# Nanobody mutations against a DUF3846 domain-containing protein

The target was a DUF3846 domain-containing protein from Eubacteriales.

Target sequence: MKKETTIKVLMVEPGEHPKEVTLDNNLDALQKAVSIGCEDQGLIEIIGLEDGICLLCNEEGKLLQLEGNRRVGDDIITGVFYILGEDGDGELTSLPQEAMDRYKERFGEPKRYTQSEIDKAMVMRFFYG

Starting nanobody, numbered sequentially rather than by an antibody scheme: QVQLVESGGGLVQAGGSLRLSCAASGSSLIFIGMGWYRQAPGKQRDFLAVILISGYEDYADSVKGRFTISRDNAKNTAYLQMNSLKVEDTAVYYCAAKGDSRGNRLYWGQGTQVTVSS

The two are predicted to dock like this:
Amino acid sequence: MKKETTIKVLMVEPGEHPKEVTLDNNLDALQKAVSIGCEDQGLIEIIGLEDGICLLCNEEGKLLQLEGNRRVGDDIITGVFYILGEDGDGELTSLPQEAMDRYKERFGEPKRYTQSEIDKAMVMRFFYG
Amino acid sequence: QVQLVESGGGLVQAGGSLRLSCAASGSSLIFIGMGWYRQAPGKQRDFLAVILISGYEDYADSVKGRFTISRDNAKNTAYLQMNSLKVEDTAVYYCAAKGDSRGNRLYWGQGTQVTVSS
């Protein structure tokens, strides 16, 4: 299947309501998208959420101590992240509209996290495990 | 290839002190956290202490007040200062470190023996 050159995704920023945005579907654009507010352009991390749906964030968000955004499972994601689609070949795709609506609701309430809350979550997840 | 190497273990009398070191080598990787664990024969590995890159520290209740974790980011090294040692502190002590990847895996050292005699 041909790779989509632009993709419609859900953008989730710390302290903001989620919104639909369009991203260019190439590495440079994705790296820029996760590096908003960062001194340098970061590396991307892709986290599977459910069949055909994943999360895109800054790989170094915790190392850079980016602002806590939302809790996802037993982790607190730091910095901006995006919810997007993934096909059976591992290519990133637009988020289907039904998923767009579900994740808008899931992340609808902005959250703020203290560094202490982020640290406690990291300890519980990685060191008590 | 990342390697964690513990040192500073040995034989010490009850009431004494030891300082363990854990040096990371083979990489310039910065760890988001480093921690210490111990395992006595026939027992499960127990969490002791952790220090995160933010400076946040956490301790198991059994060692709180007696053990202090610290790190030197420039040397990529963690330390465990152990005071008021008891015979029940006898174990192999392991260093662990977490890289910045999302995966839950820790890097582990090979361990250093600490033996506390009465």

Every structure and outcome here was computed, and none was confirmed by experiment.

## Step 1: V50L

Were V50L adopted, the prediction was that the target would be held more weakly. In CDR2, V50 rested against the target's helical residues V123 and F127. Leucine kept both and reached target F126, but binder Y37 lost its hydrogen bond to the backbone of target F127. Binder Y56 and K98 also lost contact with target K120 and F127, respectively. The longer side chain probably pushed its neighbours away from the helix, and V50 was retained.

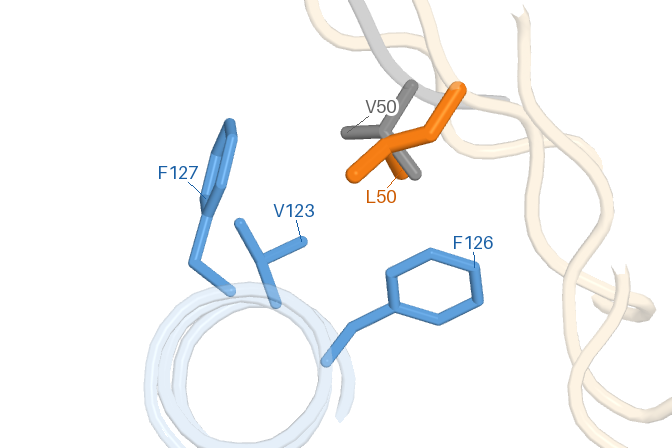
V50L with target V123, F126 and F127, showing the old side chain in gray, the new one in orange and target residues in blue. In every panel, a dashed line is a polar contact in that particular model; the discussion ignores those that don't recur across predictions.

## Step 2: G103S

It was through G103S that the binder was modified, and its predicted affinity held steady. This CDR3 glycine only grazed target F126, and serine did little more, brushing target E45 as well. The added hydroxyl apparently found no useful partner, so the starting design remained the incumbent.

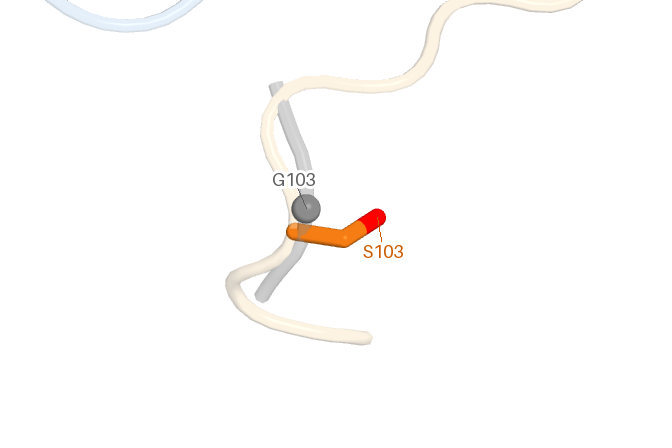
G103S, with no target residue near enough to be drawn.

## Step 3: D58Y

For the D58Y variant, modelled binding was about the same. Binder D58, in CDR2, had a hydrogen bond to target Y128. Tyrosine replaced it with packing against target V123, M124 and Y128, and binder F47 and L52 gained contact with target F127. Meanwhile, binder R102 came near the similarly charged target K62. Gains and losses may have cancelled, and the mutation was not kept.

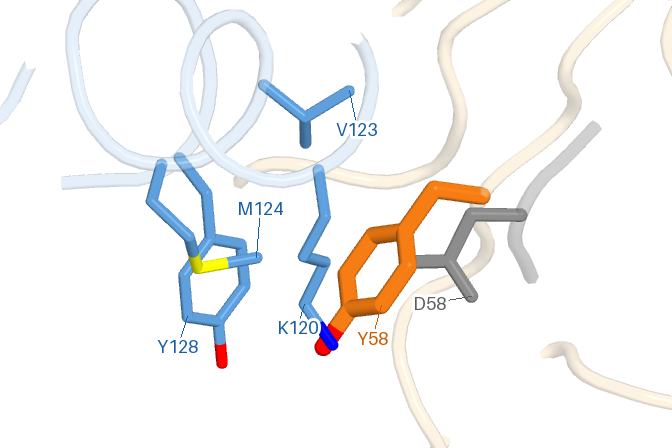
D58Y with target K120, V123, M124 and Y128.

## Step 4: R102Y

With R102Y adopted, the target was predicted to be held far more tightly. Arginine at this CDR3 position had formed a salt bridge with target D75, lain against E45 and I47, and used its backbone to hydrogen-bond with E45 and R125. It had also put a positive charge near that of target R125.

Tyrosine settled among target E45, I47, C57, K62, D75 and I77 and formed a hydrogen bond to the backbone of T78. Elsewhere, binder S101 gained hydrogen bonds to the backbone of target E59, binder I32 reached target M122, and binder D100 no longer sat close to target E60. A neutral ring with a polar tip seemed to suit this partly hydrophobic pocket well enough to outweigh the lost salt bridge. The variant became the incumbent.

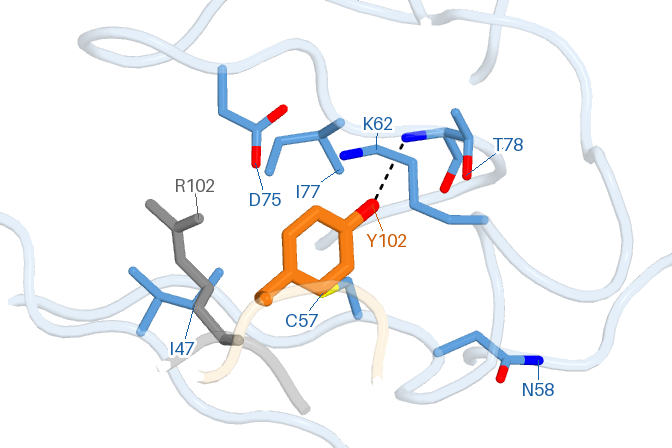
R102Y with target I47, C57, N58, K62, D75, I77 and T78.

## Step 5: I53F

The binder was next modified through I53F, and its computed affinity hardly moved. In CDR2, isoleucine had leaned on target Q65, whereas phenylalanine leaned on target L63. This looked like an even trade between neighbouring surfaces, and I53 stayed.

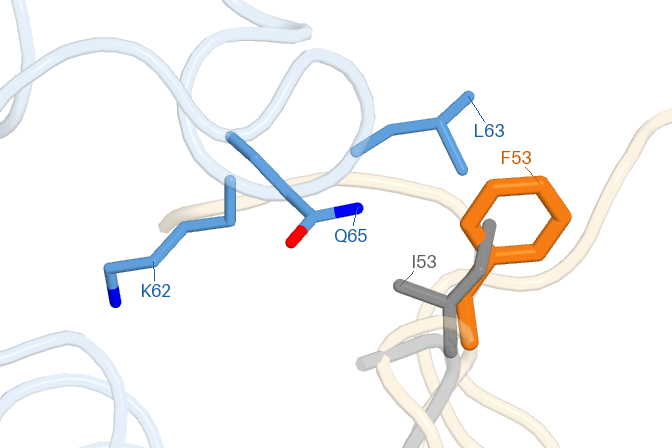
I53F with target K62, L63 and Q65.

## Step 6: K98L

The K98L variant was predicted to bind much as the incumbent did. Binder K98, in CDR3, lay against target F126 and F127, and leucine added M122 to these. Binder D100 gained packing and N104 a hydrogen bond with target E45, and binder R105 formed a salt bridge with target E59, while binder L106 lost target F127. The rearrangement brought no net benefit, and K98 was retained. Lysine probably served here through its hydrocarbon stem, which leucine could replace.

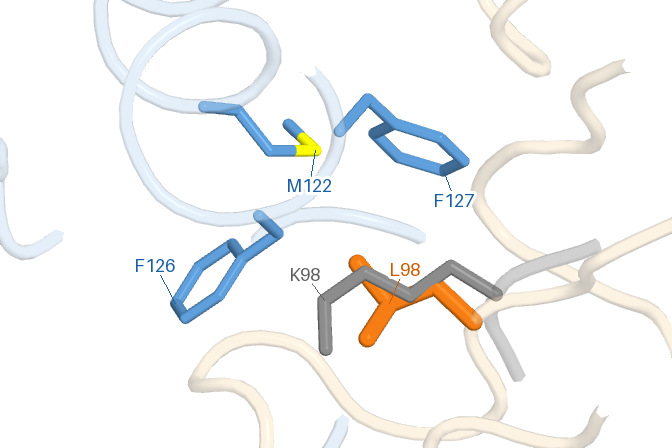
K98L with target M122, F126 and F127.

## Step 7: Y102S

Had Y102S been adopted, the target would have been held far more weakly, according to the prediction. Serine hydrogen-bonded to target E45, touched I47 and made backbone hydrogen bonds to E45 and R125. However, it no longer reached target C57, K62, D75, I77 or T78. Binder S101 lost its hydrogen bonds to the backbone of target E59 and G61, and binder D100 again approached the negative charge of target E60. A hydroxyl on so short a side chain seemed no substitute for a ring that filled the pocket. Y102 stayed.

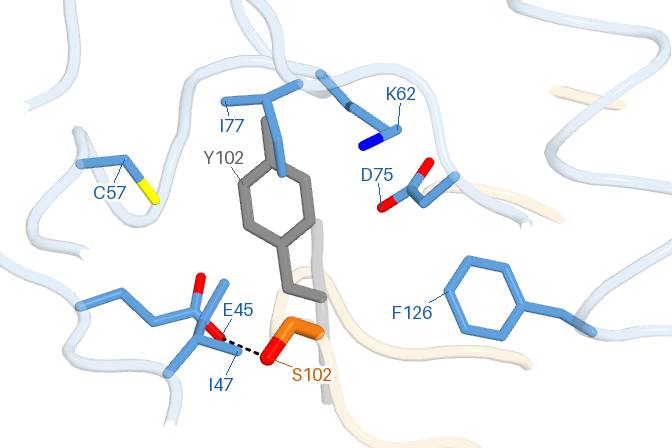
Y102S with target E45, I47, C57, K62, D75, I77 and F126.

## Step 8: Y59K

It was through Y59K that the binder was altered, and its expected affinity stayed level. Tyrosine and lysine alike only skimmed target Y128 from this CDR2 position, which probably lay too far out for either ring or charge to matter. The incumbent was unchanged.

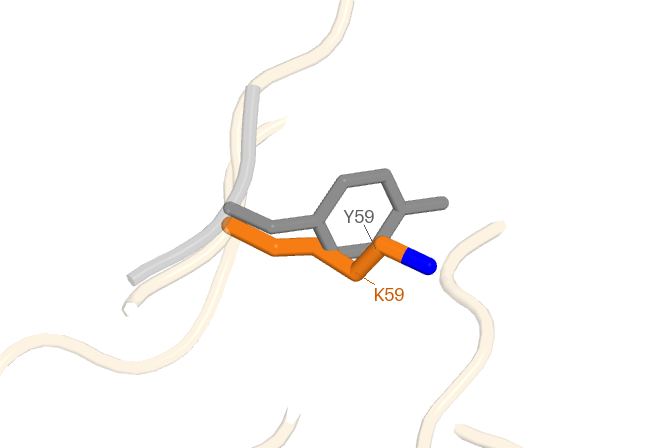
Y59K, with no target residue close enough to appear.

## Step 9: D100P

For the D100P variant, the interface was predicted to bind better. Aspartate at this CDR3 position had only marginal contact with target E59, whereas proline sat against target E60. Binder S101 exchanged its hydrogen bonds to the backbone of target E59 and G61 for packing against E59. Binder Y102 gained a backbone hydrogen bond to target E45 and a further hydrogen bond to T78.

Removing a negative charge beside an acidic target loop was a plausible cause, although this step alone could not separate that from proline's effect on backbone shape. D100P joined R102Y in the incumbent.

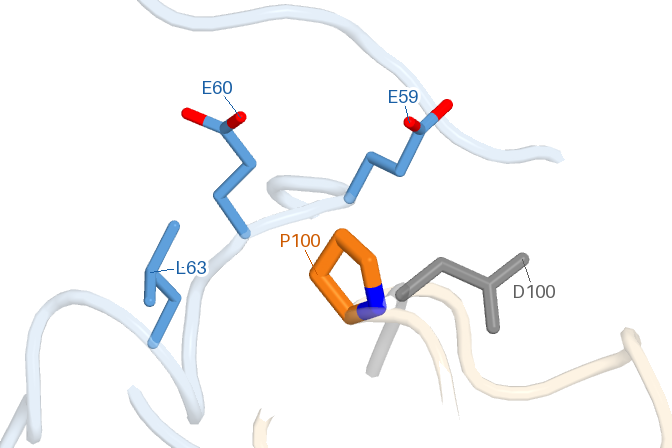
D100P with target E59, E60 and L63.

## Step 10: P100Y

Were P100Y adopted, the modelled hold on the target would be about equally tight. Tyrosine spread beyond proline's contact with target E60 to cover E59 and L63 too, while binder Y102 lost its backbone hydrogen bond to target R125. The tie suggested that proline's rigidity was not essential. P100 was kept.

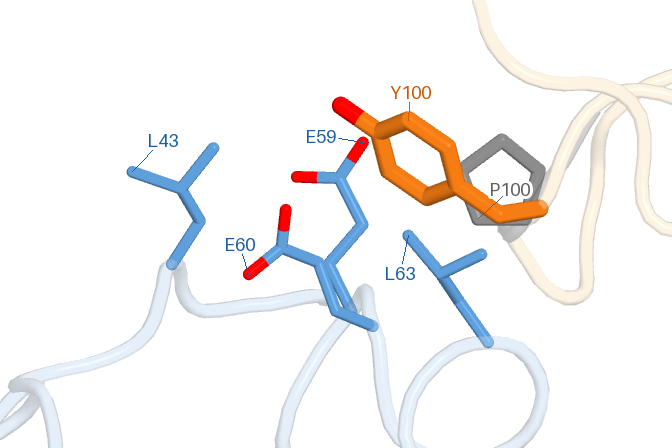
P100Y with target L43, E59, E60 and L63.

## Step 11: Y56F

Modification through Y56F left the binder's predicted affinity steady. Either ring at this CDR2 position lay along the target helix at D119, K120 and V123. The hydroxyl therefore appeared dispensable, but its removal gained nothing and Y56 remained.

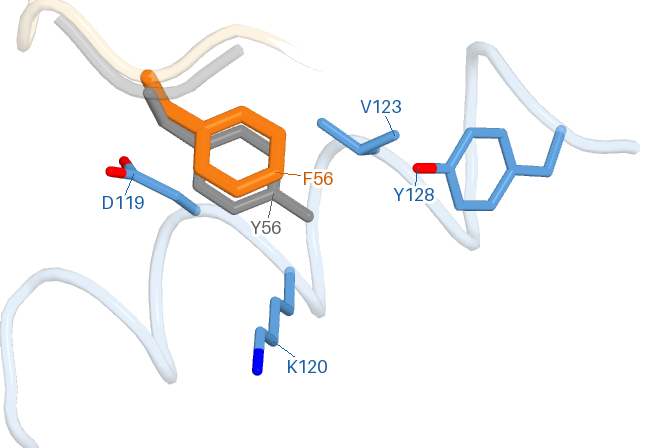
Y56F with target D119, K120, V123 and Y128.

## Step 12: Y102R

For the Y102R variant, computed binding was worse. The restored arginine, now alongside binder P100, formed salt bridges with target E45 and D75 and touched I47 and I77. It gave up tyrosine's packing against target C57 and K62 and the hydrogen bonds to T78 and R125, and it brought a positive charge near K62. Binder L106 also lost target F126. Filling the pocket again seemed to count for more than pairing with its acidic residues, and Y102 was retained.

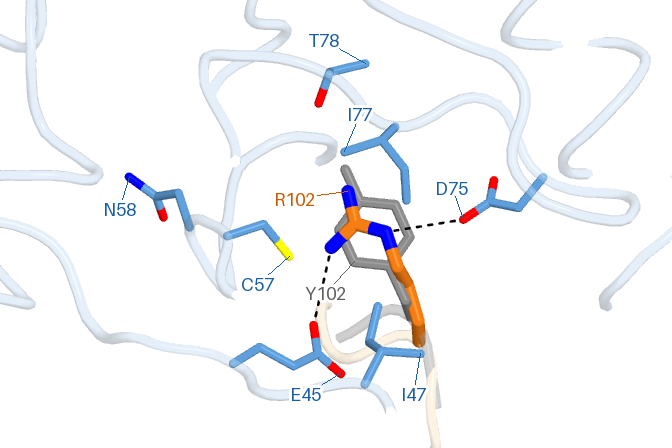
Y102R with target E45, I47, C57, N58, D75, I77 and T78.

## Step 13: P100Q

With P100Q in place, the target was expected to be held about as tightly as before. Glutamine rested on target E59 instead of E60, and binder S101 gained a hydrogen bond to that same E59. The incumbent kept P100. Since proline, tyrosine and glutamine fared alike despite their different shapes, the gain in step 9 most likely came from losing aspartate's charge.

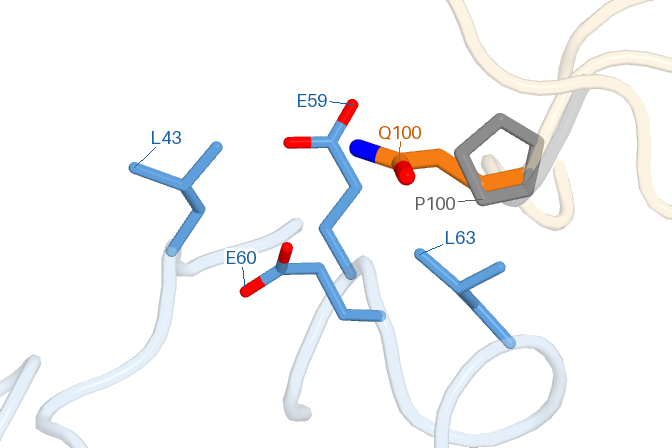
P100Q with target L43, E59, E60 and L63.

## Step 14: L52I

It was through L52I that CDR2 was modified, and predicted affinity showed no clear change. Both isomers met the target helix at D119, M122 and V123. Moving the branch point while keeping the same bulk apparently mattered little, and the mutation was not carried forward.

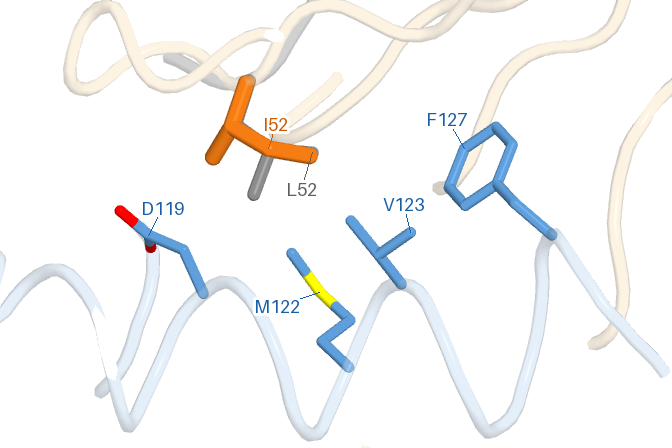
L52I with target D119, M122, V123 and F127.

## Step 15: L106I

For the L106I variant, the modelled interface bound about equally well. Leucine at this CDR3 position touched target F126 and F127, while isoleucine reached only F126. A new hydrogen bond from binder N104 to target R125 may have offset the loss. L106 stayed.

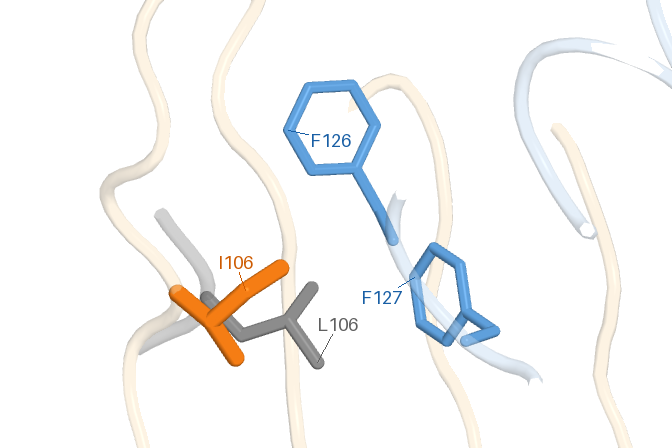
L106I with target F126 and F127.

## Step 16: V50T

Had V50T been adopted, the predicted grip on the target would have been much the same. Threonine, close to valine in shape, preserved the contacts with target V123 and F127. Taken with the poorer result for leucine, this suggested that size mattered more here than strict hydrophobicity. The incumbent kept V50.

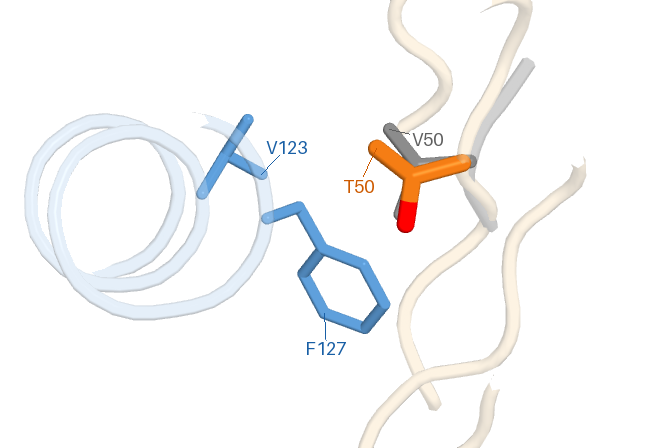
V50T with target V123 and F127.

## Step 17: L52G

The binder was modified through L52G, and its predicted affinity rose. Glycine gave up leucine's packing against target D119, M122 and V123, keeping only a glancing contact with D119. Nearby, binder S54 exchanged its side-chain hydrogen bond to target D119 for one from its backbone, and gained hydrogen bonds to target Q65 and Q115.

Removing the bulk shared by leucine and isoleucine, or allowing a more flexible backbone, may have let CDR2 settle more favorably against the helix. The variant became the incumbent.

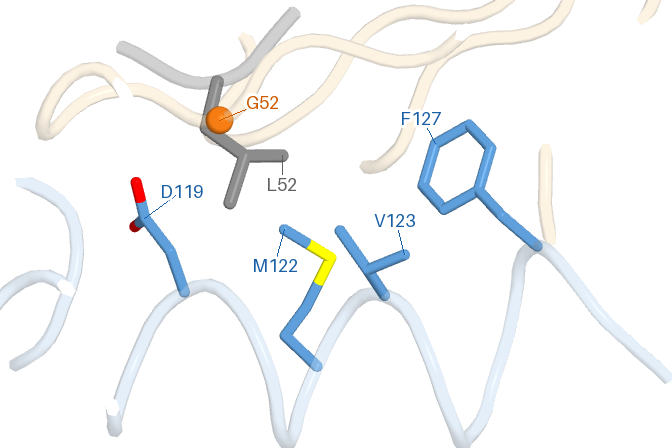
L52G with target D119, M122, V123 and F127.

## The design with L52G, D100P and R102Y

The best design overall carried L52G, D100P and R102Y. It was predicted to bind far better than the starting nanobody, and its interface was modelled with confidence.

Final sequence: QVQLVESGGGLVQAGGSLRLSCAASGSSLIFIGMGWYRQAPGKQRDFLAVIGISGYEDYADSVKGRFTISRDNAKNTAYLQMNSLKVEDTAVYYCAAKGPSYGNRLYWGQGTQVTVSS

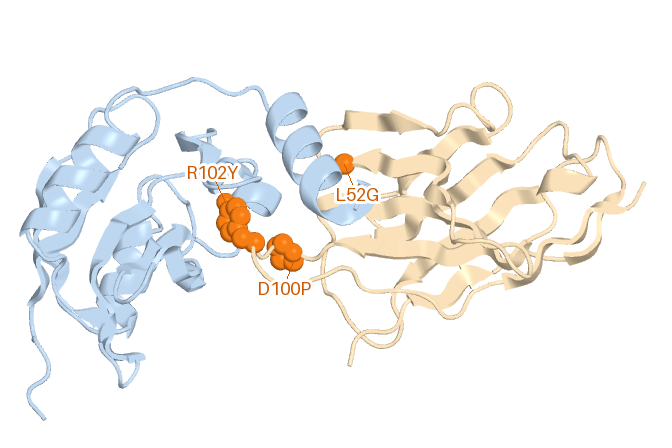
The whole final complex, with the target in pale blue, the binder in pale orange and the side chains that differ from the start as orange spheres.

## What the predictions favored

The strongest preference was at binder position 102, where tyrosine filled the pocket around target I47, C57, K62 and I77 and hydrogen-bonded to the backbone of T78. At binder position 100, facing target E59 and E60, the predictions favored an uncharged residue, with proline, tyrosine and glutamine serving about equally.

The target's helical stretch from Q115 to Y128 supplied the other main surface. Binder Y37, F47, V50, D58, K98 and L106 gathered around its aromatic end, while binder S54, G55 and Y56 offered backbone hydrogen bonds to target D119. The predictions favored a compact side chain, valine or threonine, at binder position 50 and glycine at 52. They accepted either tyrosine or phenylalanine at 56, and lysine or leucine at 98.

The binder residues to avoid were serine or arginine at 102, aspartate at 100, leucine at 50, and leucine or isoleucine at 52. Extra contacts alone were a poor guide to predicted binding: broader packing at 58 and 98 gained nothing, whereas removing the side chain at 52 helped.